# Reading a minibinder interface on a dienelactone hydrolase domain

A loop tryptophan marks a largely hydrophobic site on our target, a dienelactone hydrolase domain-containing protein from Actinomycetes bacterium. Every structure and binding outcome here is computed rather than measured.

Target sequence: MGVTGFCMGGGLALLLGATSPQVRAVSAFYPAMPWADYQPEWSAYAGKVAAIHTSEGDGGSAAEPIREVAEAIGQAGGTVELFDYAGTQHAFVNDHRPEVFDAPSAQLALSRTVEEFRSALLS

Starting 68-residue minibinder: SDEDVEEATELVREALRLIGLTNVTIRVEVDDSDPDVKIVTFYIKIDDGGVVTLFLVLRNKAFVVDAR

The predicted pose of the binder on its target:
């Protein structure tokens, strides 16, 4: 199965990839992991696929928490892709927040999510 | 089938338990209107008023080209 989520839901989607063998693909949007003391077992990402869609306002793919997760997934033998979206803020996919909604970036990020799941869930 | 939704729900509850979120209300919505794609949406209400949304794709036949 594939899992996607936004903000804390993005962090929870990444966690589900680490806890659930049935989860084969994850697409996380500007993920946040506000739980202080639990570290996901990233070794469970062996042979799994993750995409992380970052907003520029959150520091993009260069942000330390994002780089740490990507490095851990890659070391586990998972496939991880980091995507930057220029000119975007946190929650740029949410069309109920017109101050941050960015239609071109949202369409691109959602299109990449569909492609990721198509490729990973077919195998 | 409803069995795959129940399994997905248990996976979500286990993950929430691991991070200490045991006092939550979960509402589940299923969209299987497309025969090639089944989407399960979890709305997770946390005590301090936040709602976390997860989307699970249980079936993605739209990208399966029948090779037989």
């Amino acid at each position: 199965m594939g899992v996607t989520g936004f903000c804390m839901g993005g962090g929870l989607a990444l966690l589900l990839g680490a806890t659930s063998p049935q989860v084969r693909a994850v697409s996380a949007f500007y993920p946040a992991m506000p739980w202080a003391d639990y570290q996901p077992e990233w070794s469970a990402y062996a042979g799994k696929v993750a995409a992380i869609h970052t907003s520029e306002g959150d520091g993009g793919s260069a942000a330390e928490p994002i780089r740490e997760v990507a490095e851990a997934i890659g070391q586990a033998g998972g496939t991880v892709e980091l995507f930057d979206y220029a000119g975007t803020q946190h929650a740029f996919v949410n069309d109920h927040r017109p101050e941050v909604f960015d239609a071109p970036s949202a369409q691109l990020a959602l299109s990449r999510t569909v492609e990721e799941f198509r490729s990973a869930l077919l195998s | 089938s409803d069995e795959d939704v129940e399994e997905a729900t248990e996976l979500v509850r286990e993950a929430l338990r691991l991070i200490g979120l045991t006092n939550v209300t979960i509402r589940v919505e299923v969209d299987d209107s497309d025969p090639d794609v089944k989407i399960v949406t979890f709305y997770i209400k946390i005590d301090d008023g936040g709602v976390v949304t997860l989307f699970l794709v249980l079936r993605n036949k739209a990208f399966v080209v029948d090779a037989r």

The binder's first helix lies along target Leu12, Leu15 and Leu16 and reaches that tryptophan, Trp35. Its third strand forms backbone hydrogen bonds with target Gly2 and Thr4.

Each candidate modifies the parent sequence, the best design so far, and replaces it only if predicted to bind better. Residues belong to the binder unless marked as the target's.

## The strands and the tail

Problem: Do Val28 to Pro and Phe55 to Tyr strengthen the binder's hold?

Solution: Yes, predicted binding strengthens, and both are kept. Position 28, in the first strand, makes no lasting target contact either way. Tyr55, in the third, preserves the backbone bond to target Thr4 and the packing against target Thr4 and Phe6. Val12 newly meets target Leu16, but neither substitution can be credited alone.

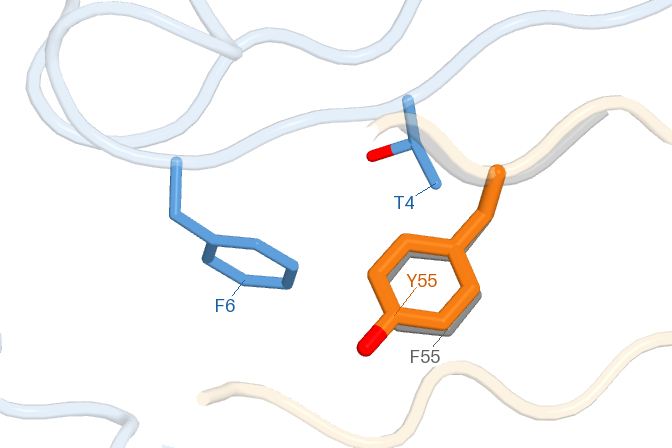
Phe55 to Tyr, with the old side chain gray, the new one orange, and target Thr4 and Phe6 blue. Only one of the repeated predictions is pictured each time, with dashes for its possible hydrogen bonds; the text goes by what most predictions agree on, which may be fewer bonds.

Problem: What is the consequence of Val64 to Lys and Val65 to Pro?

Solution: Enhanced binding is predicted, so both carry forward. In the tail loop, position 64 stays clear of the target, while position 65 gives up target Leu110. Tyr55, Asn60 and Phe63 also lose packing, so the contacts do not explain the gain.

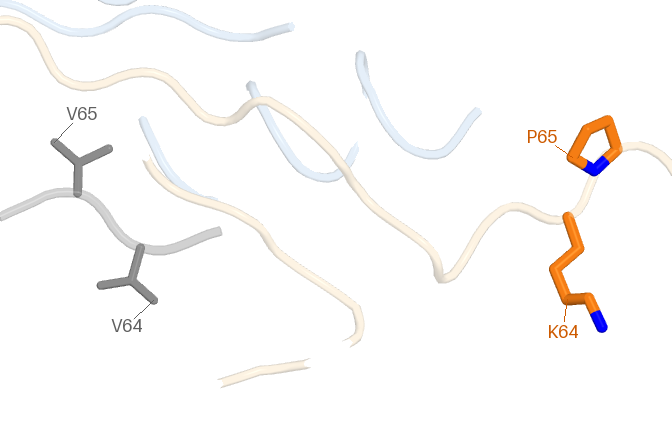
Val64 to Lys and Val65 to Pro, with the old binder overlaid on the new pose and no target residue near enough to draw.

Problem: Would Ala15 to Trp with Ala62 to Val mature affinity?

Solution: No, predicted affinity erodes sharply. In the parent sequence, helical Ala15 nestles against target Leu15 and Leu16, and loop residue Ala62 grazes target Leu122. The candidate cannot be placed reliably, so crowding by tryptophan is only a plausible guess.

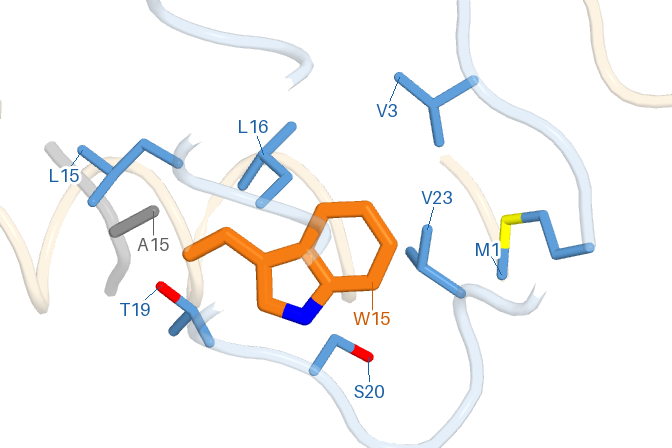
Ala15 to Trp among target residues including Leu15, Leu16 and Thr19.

Problem: Do Leu58 to Ala and Phe63 to Ile tighten the grip?

Solution: No, modelled binding gets weaker. Shortening strand residue 58 leaves it only brushing target Met1, while loop residue 63 trades a faint touch on target Leu122 for equally faint ones on target Val114 and Phe117. Val57 also loses target Leu121. Thinner hydrophobic packing may be the cost.

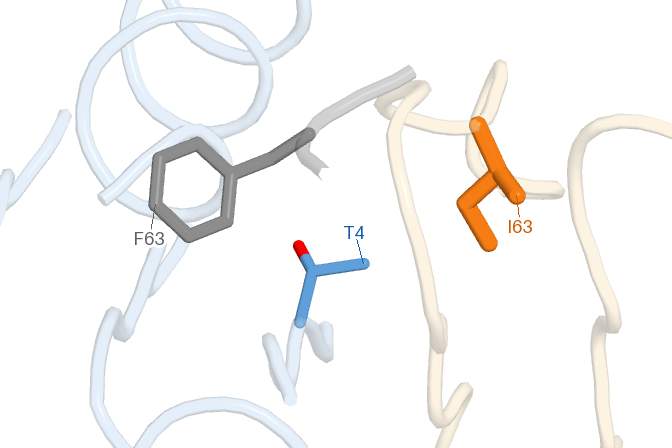
Phe63 to Ile near target Thr4, with the old binder overlaid on the new pose.

## The helix face and the pairing strand

Problem: What follows from Val12 to Ile and Leu18 to Ile?

Solution: Predicted binding is essentially unaltered. Ile12 still meets target Leu16, and Ile18 keeps target Tyr38 while losing target Thr19. These helix positions seem to tolerate similar aliphatic side chains.

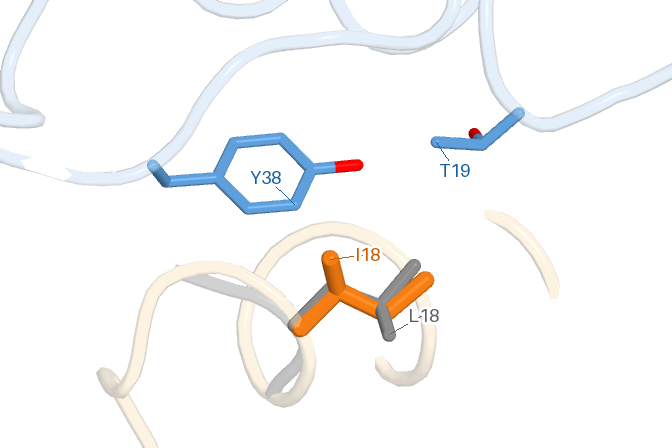
Leu18 to Ile beside target Thr19 and Tyr38.

Problem: Would Leu18 to Tyr with Val57 to Thr count as affinity-maturing?

Solution: No, computed affinity falls steeply. Tyr18 keeps target Thr19 but exchanges packing on target Tyr38 for a hydrogen bond to the backbone of target Gln39. Thr57 preserves strand pairing yet loses target Phe117 and Leu121. Threonine replaces a valine methyl with a hydroxyl, probably a poor match for that oily patch.

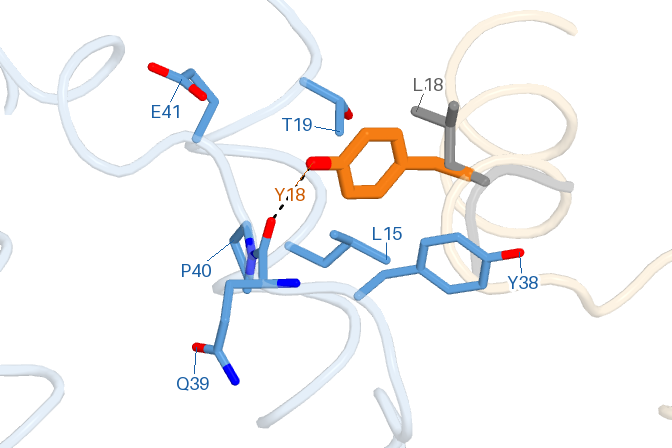
Leu18 to Tyr with target residues including Thr19, Tyr38 and Gln39.

Problem: Do Val37 to Leu and Leu58 to Phe strengthen binding?

Solution: Yes, the predicted hold is stronger, and both join the parent sequence. From the second strand, Leu37 reaches target Leu121 and Leu122, which the shorter valine does not. Phe58 lies against target Met1, as leucine does. Nearby, Asp36 gains a salt bridge to target Arg118 and packing against target Leu122. The wider footprint probably helps, though the substitutions' shares are unknown.

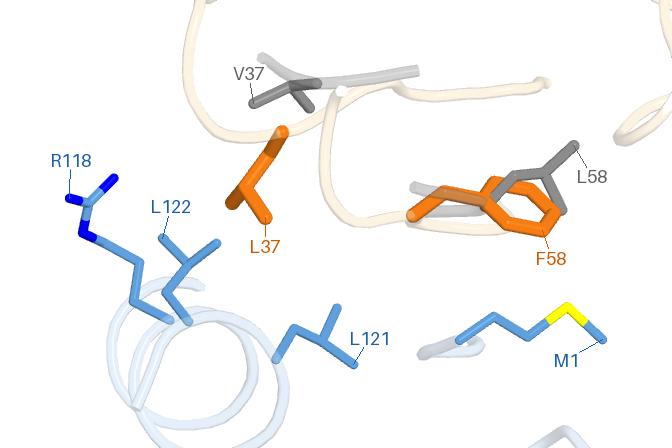
Val37 to Leu and Leu58 to Phe with target Met1, Arg118, Leu121 and Leu122.

Problem: How does binding respond to Leu18 to Val and Val57 to Thr?

Solution: Reduced binding is predicted. Val18 loses target Thr19, and Thr57 retains target Phe117 but loses target Leu121. The Asp36 salt bridge also disappears. Threonine now features in two weaker candidates, suggesting that position 57 prefers a nonpolar side chain.

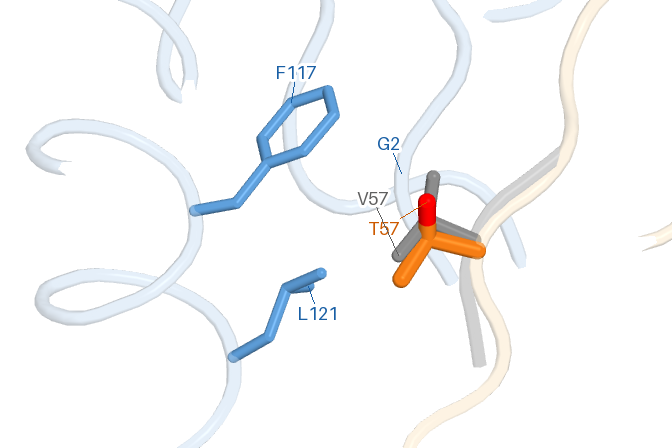
Val57 to Thr beside target Gly2, Phe117 and Leu121.

Problem: Would Ala15 to Pro with Ile46 to Val mature affinity?

Solution: No, modelled affinity erodes badly. Pro15 still touches target Leu15 and Leu16, but its helix neighbours Leu11, Val12 and Ile19 lose contacts. Second-strand residue 46 drops its marginal contact with target Met8. Proline lacks the amide hydrogen a helix uses, so distortion is a reasonable inference.

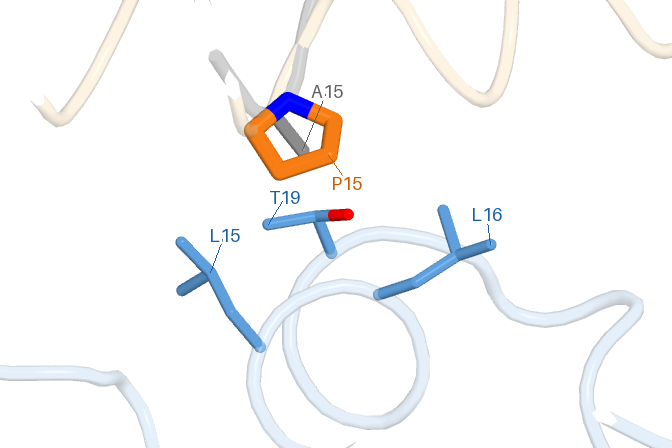
Ala15 to Pro beside target Leu15, Leu16 and Thr19.

Problem: Do Leu18 to Lys and Phe58 to Leu improve the hold?

Solution: No, predicted binding weakens. Lys18 still lies against target Thr19 and Tyr38, though it brings a charge there. Leu58 only skims target Met1, and Glu7 loses its hydrogen bond to target Gln22. Either substitution could be responsible.

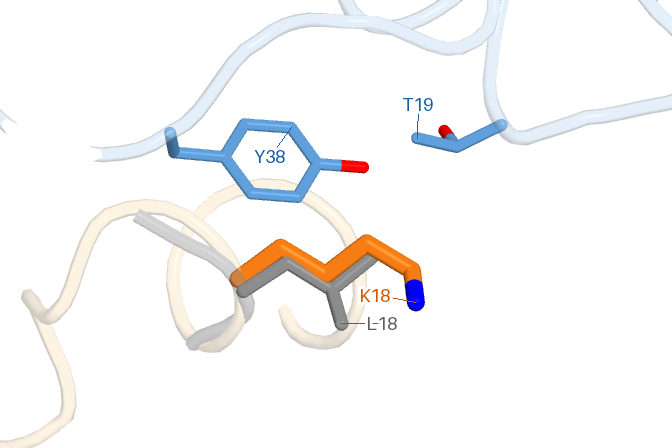
Leu18 to Lys beside target Thr19 and Tyr38.

## Around target Gln22 and Leu122

Problem: What do Leu11 to Val and Tyr55 to Leu mean for binding?

Solution: Computed binding is about the same. On the helix, Val11 keeps target Ser20 but loses target Gln22. Leu55 sheds the packing against target Thr4 and Phe6 while retaining its backbone bond, suggesting that the ring is dispensable.

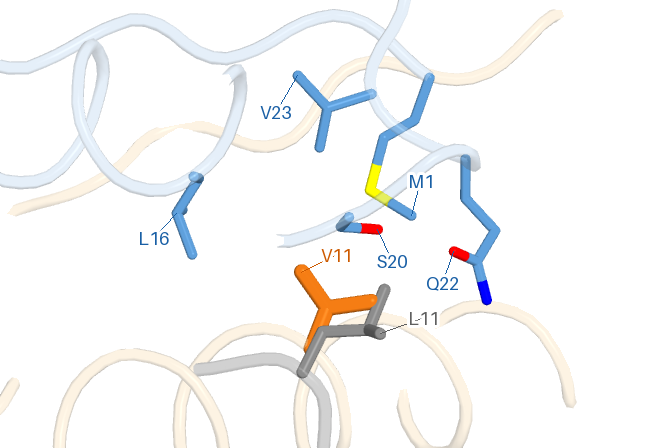
Leu11 to Val with target residues including Ser20 and Gln22.

Problem: Would Glu7 to Gln with Arg59 to Pro raise affinity?

Solution: No, predicted affinity stays flat. The helix's hydrogen bond to target Gln22 fades to a light touch. Strand residue 59 keeps target Leu122 and adds target Leu121, which Leu37 loses, so those changes may offset each other.

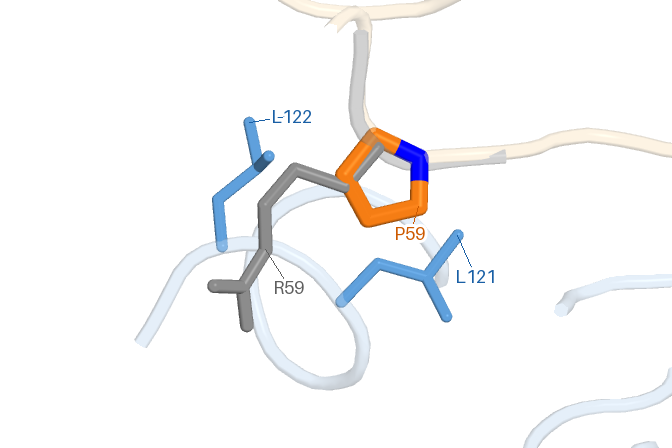
Arg59 to Pro beside target Leu121 and Leu122.

Problem: Do Asp36 to Gly and Phe58 to Leu strengthen the grip?

Solution: No, modelled binding gets weaker. Glycine removes the loop's salt bridge to target Arg118 and its contact with target Leu122, and Leu37 loses its packing too. Leu58 still meets target Met1, so the loop may be the cause, although the reversion could contribute.

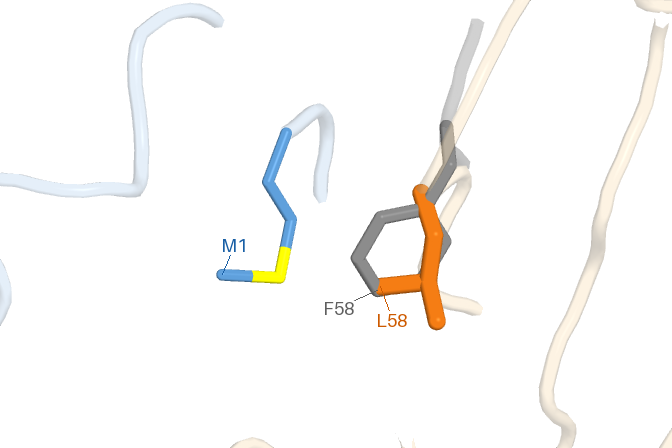
Phe58 to Leu beside target Met1.

## The middle of the pairing strand

Problem: What is the effect of Glu7 to Arg and Tyr55 to Gly?

Solution: Binding is predicted to be roughly unaltered. Arg7 merely grazes target Gln22, without the hydrogen bond. Gly55 loses all side-chain packing but still pairs with target Thr4, an interaction that needs only backbone.

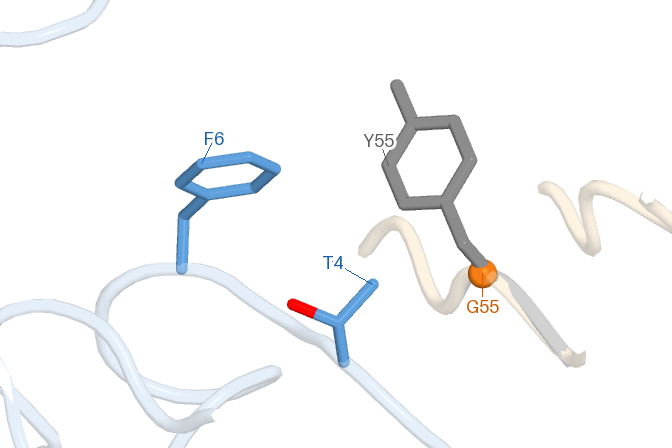
Tyr55 to Gly beside target Thr4 and Phe6.

Problem: Would Tyr55 to Gly with Phe63 to Ala mature affinity?

Solution: No, expected affinity stays level. Gly55 again keeps its backbone bond, Ala63 releases target Leu122, and Leu11 picks up target Met1. Neither aromatic ring appears essential.

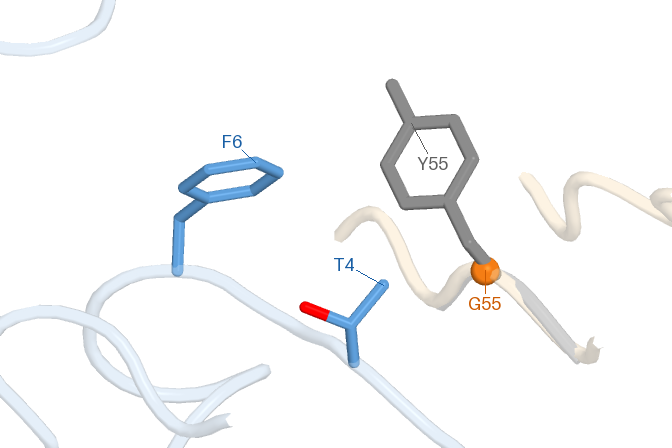
Tyr55 to Gly in this candidate, with target Thr4 and Phe6.

Problem: Do Leu54 to Gln and Arg59 to Val strengthen binding?

Solution: No, predicted binding is far weaker. Leu54 sits against target Val3, Gly9, Leu12 and Ala13, whereas glutamine touches target Met8 and hydrogen-bonds to the backbone of target Gly9. The pose shifts, with Val59 now pairing with target Gly2 and Leu56 occupying much of Leu54's old patch. The strand may be sliding to keep a leucine on that nonpolar surface.

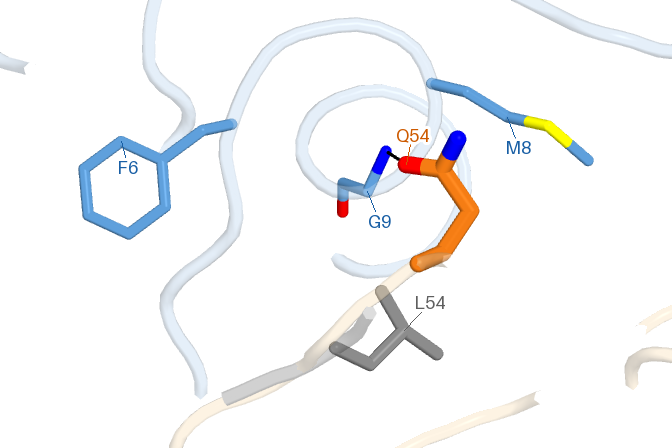
Leu54 to Gln with target Phe6, Met8 and Gly9, the old binder overlaid on the new pose.

Problem: What results from Leu18 to Tyr and Leu56 to Phe?

Solution: Modelled binding is about unchanged. Tyr18 keeps target Thr19 and Tyr38, and Phe56 extends beyond target Met1 to target Val3 and Leu16, while Glu7 loses its hydrogen bond. Tyrosine's acceptance here casts further suspicion on Thr57 in their earlier pairing.

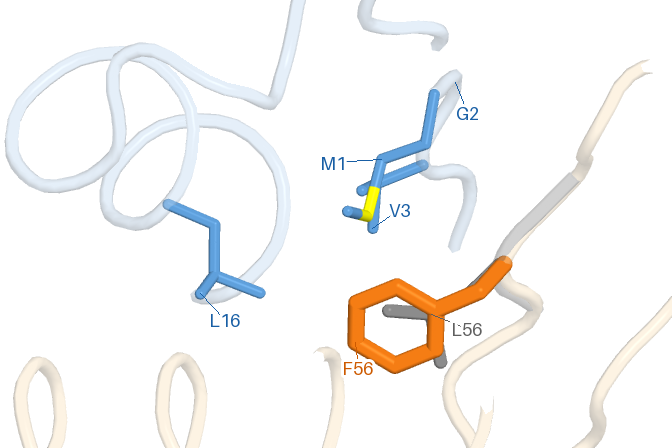
Leu56 to Phe with target Met1, Gly2, Val3 and Leu16.

## The whole interface

The best design combines Val28 to Pro, Val37 to Leu, Phe55 to Tyr, Leu58 to Phe, Val64 to Lys and Val65 to Pro. It is predicted to bind far better than the start, with a confidently modelled interface.

Final sequence: SDEDVEEATELVREALRLIGLTNVTIRPEVDDSDPDLKIVTFYIKIDDGGVVTLYLVFRNKAFKPDAR

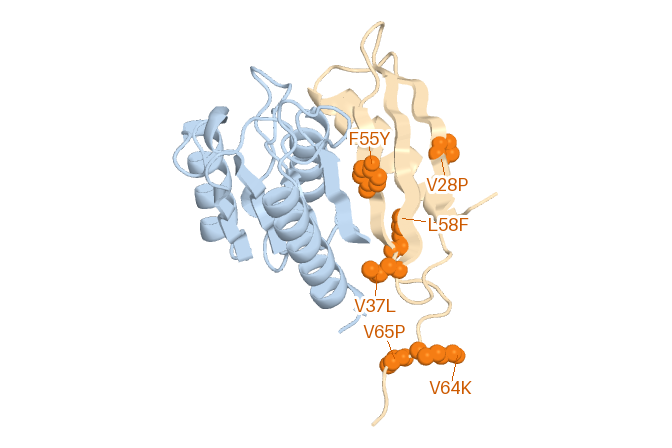
The final complex, with the target pale blue, the binder pale orange, and side chains that differ from the start as orange spheres.

What does this target want? Substitutions come in pairs here, so individual preferences remain inferences. The predictions favor a strand paired with target Gly2 and Thr4, carrying nonpolar Leu54 and Val57 and a bulky Phe58 against target Met1. Alongside, they favor acidic Asp36 facing target Arg118, and Leu37 reaching target Leu121 and Leu122. On the helix, they favor a small Ala15 and accept leucine, isoleucine or tyrosine at 18.

Positions 7, 55 and 63 look permissive. The predictions argue against bulk or proline at 15, polar side chains at 54 or 57, and trimming 36 or 58.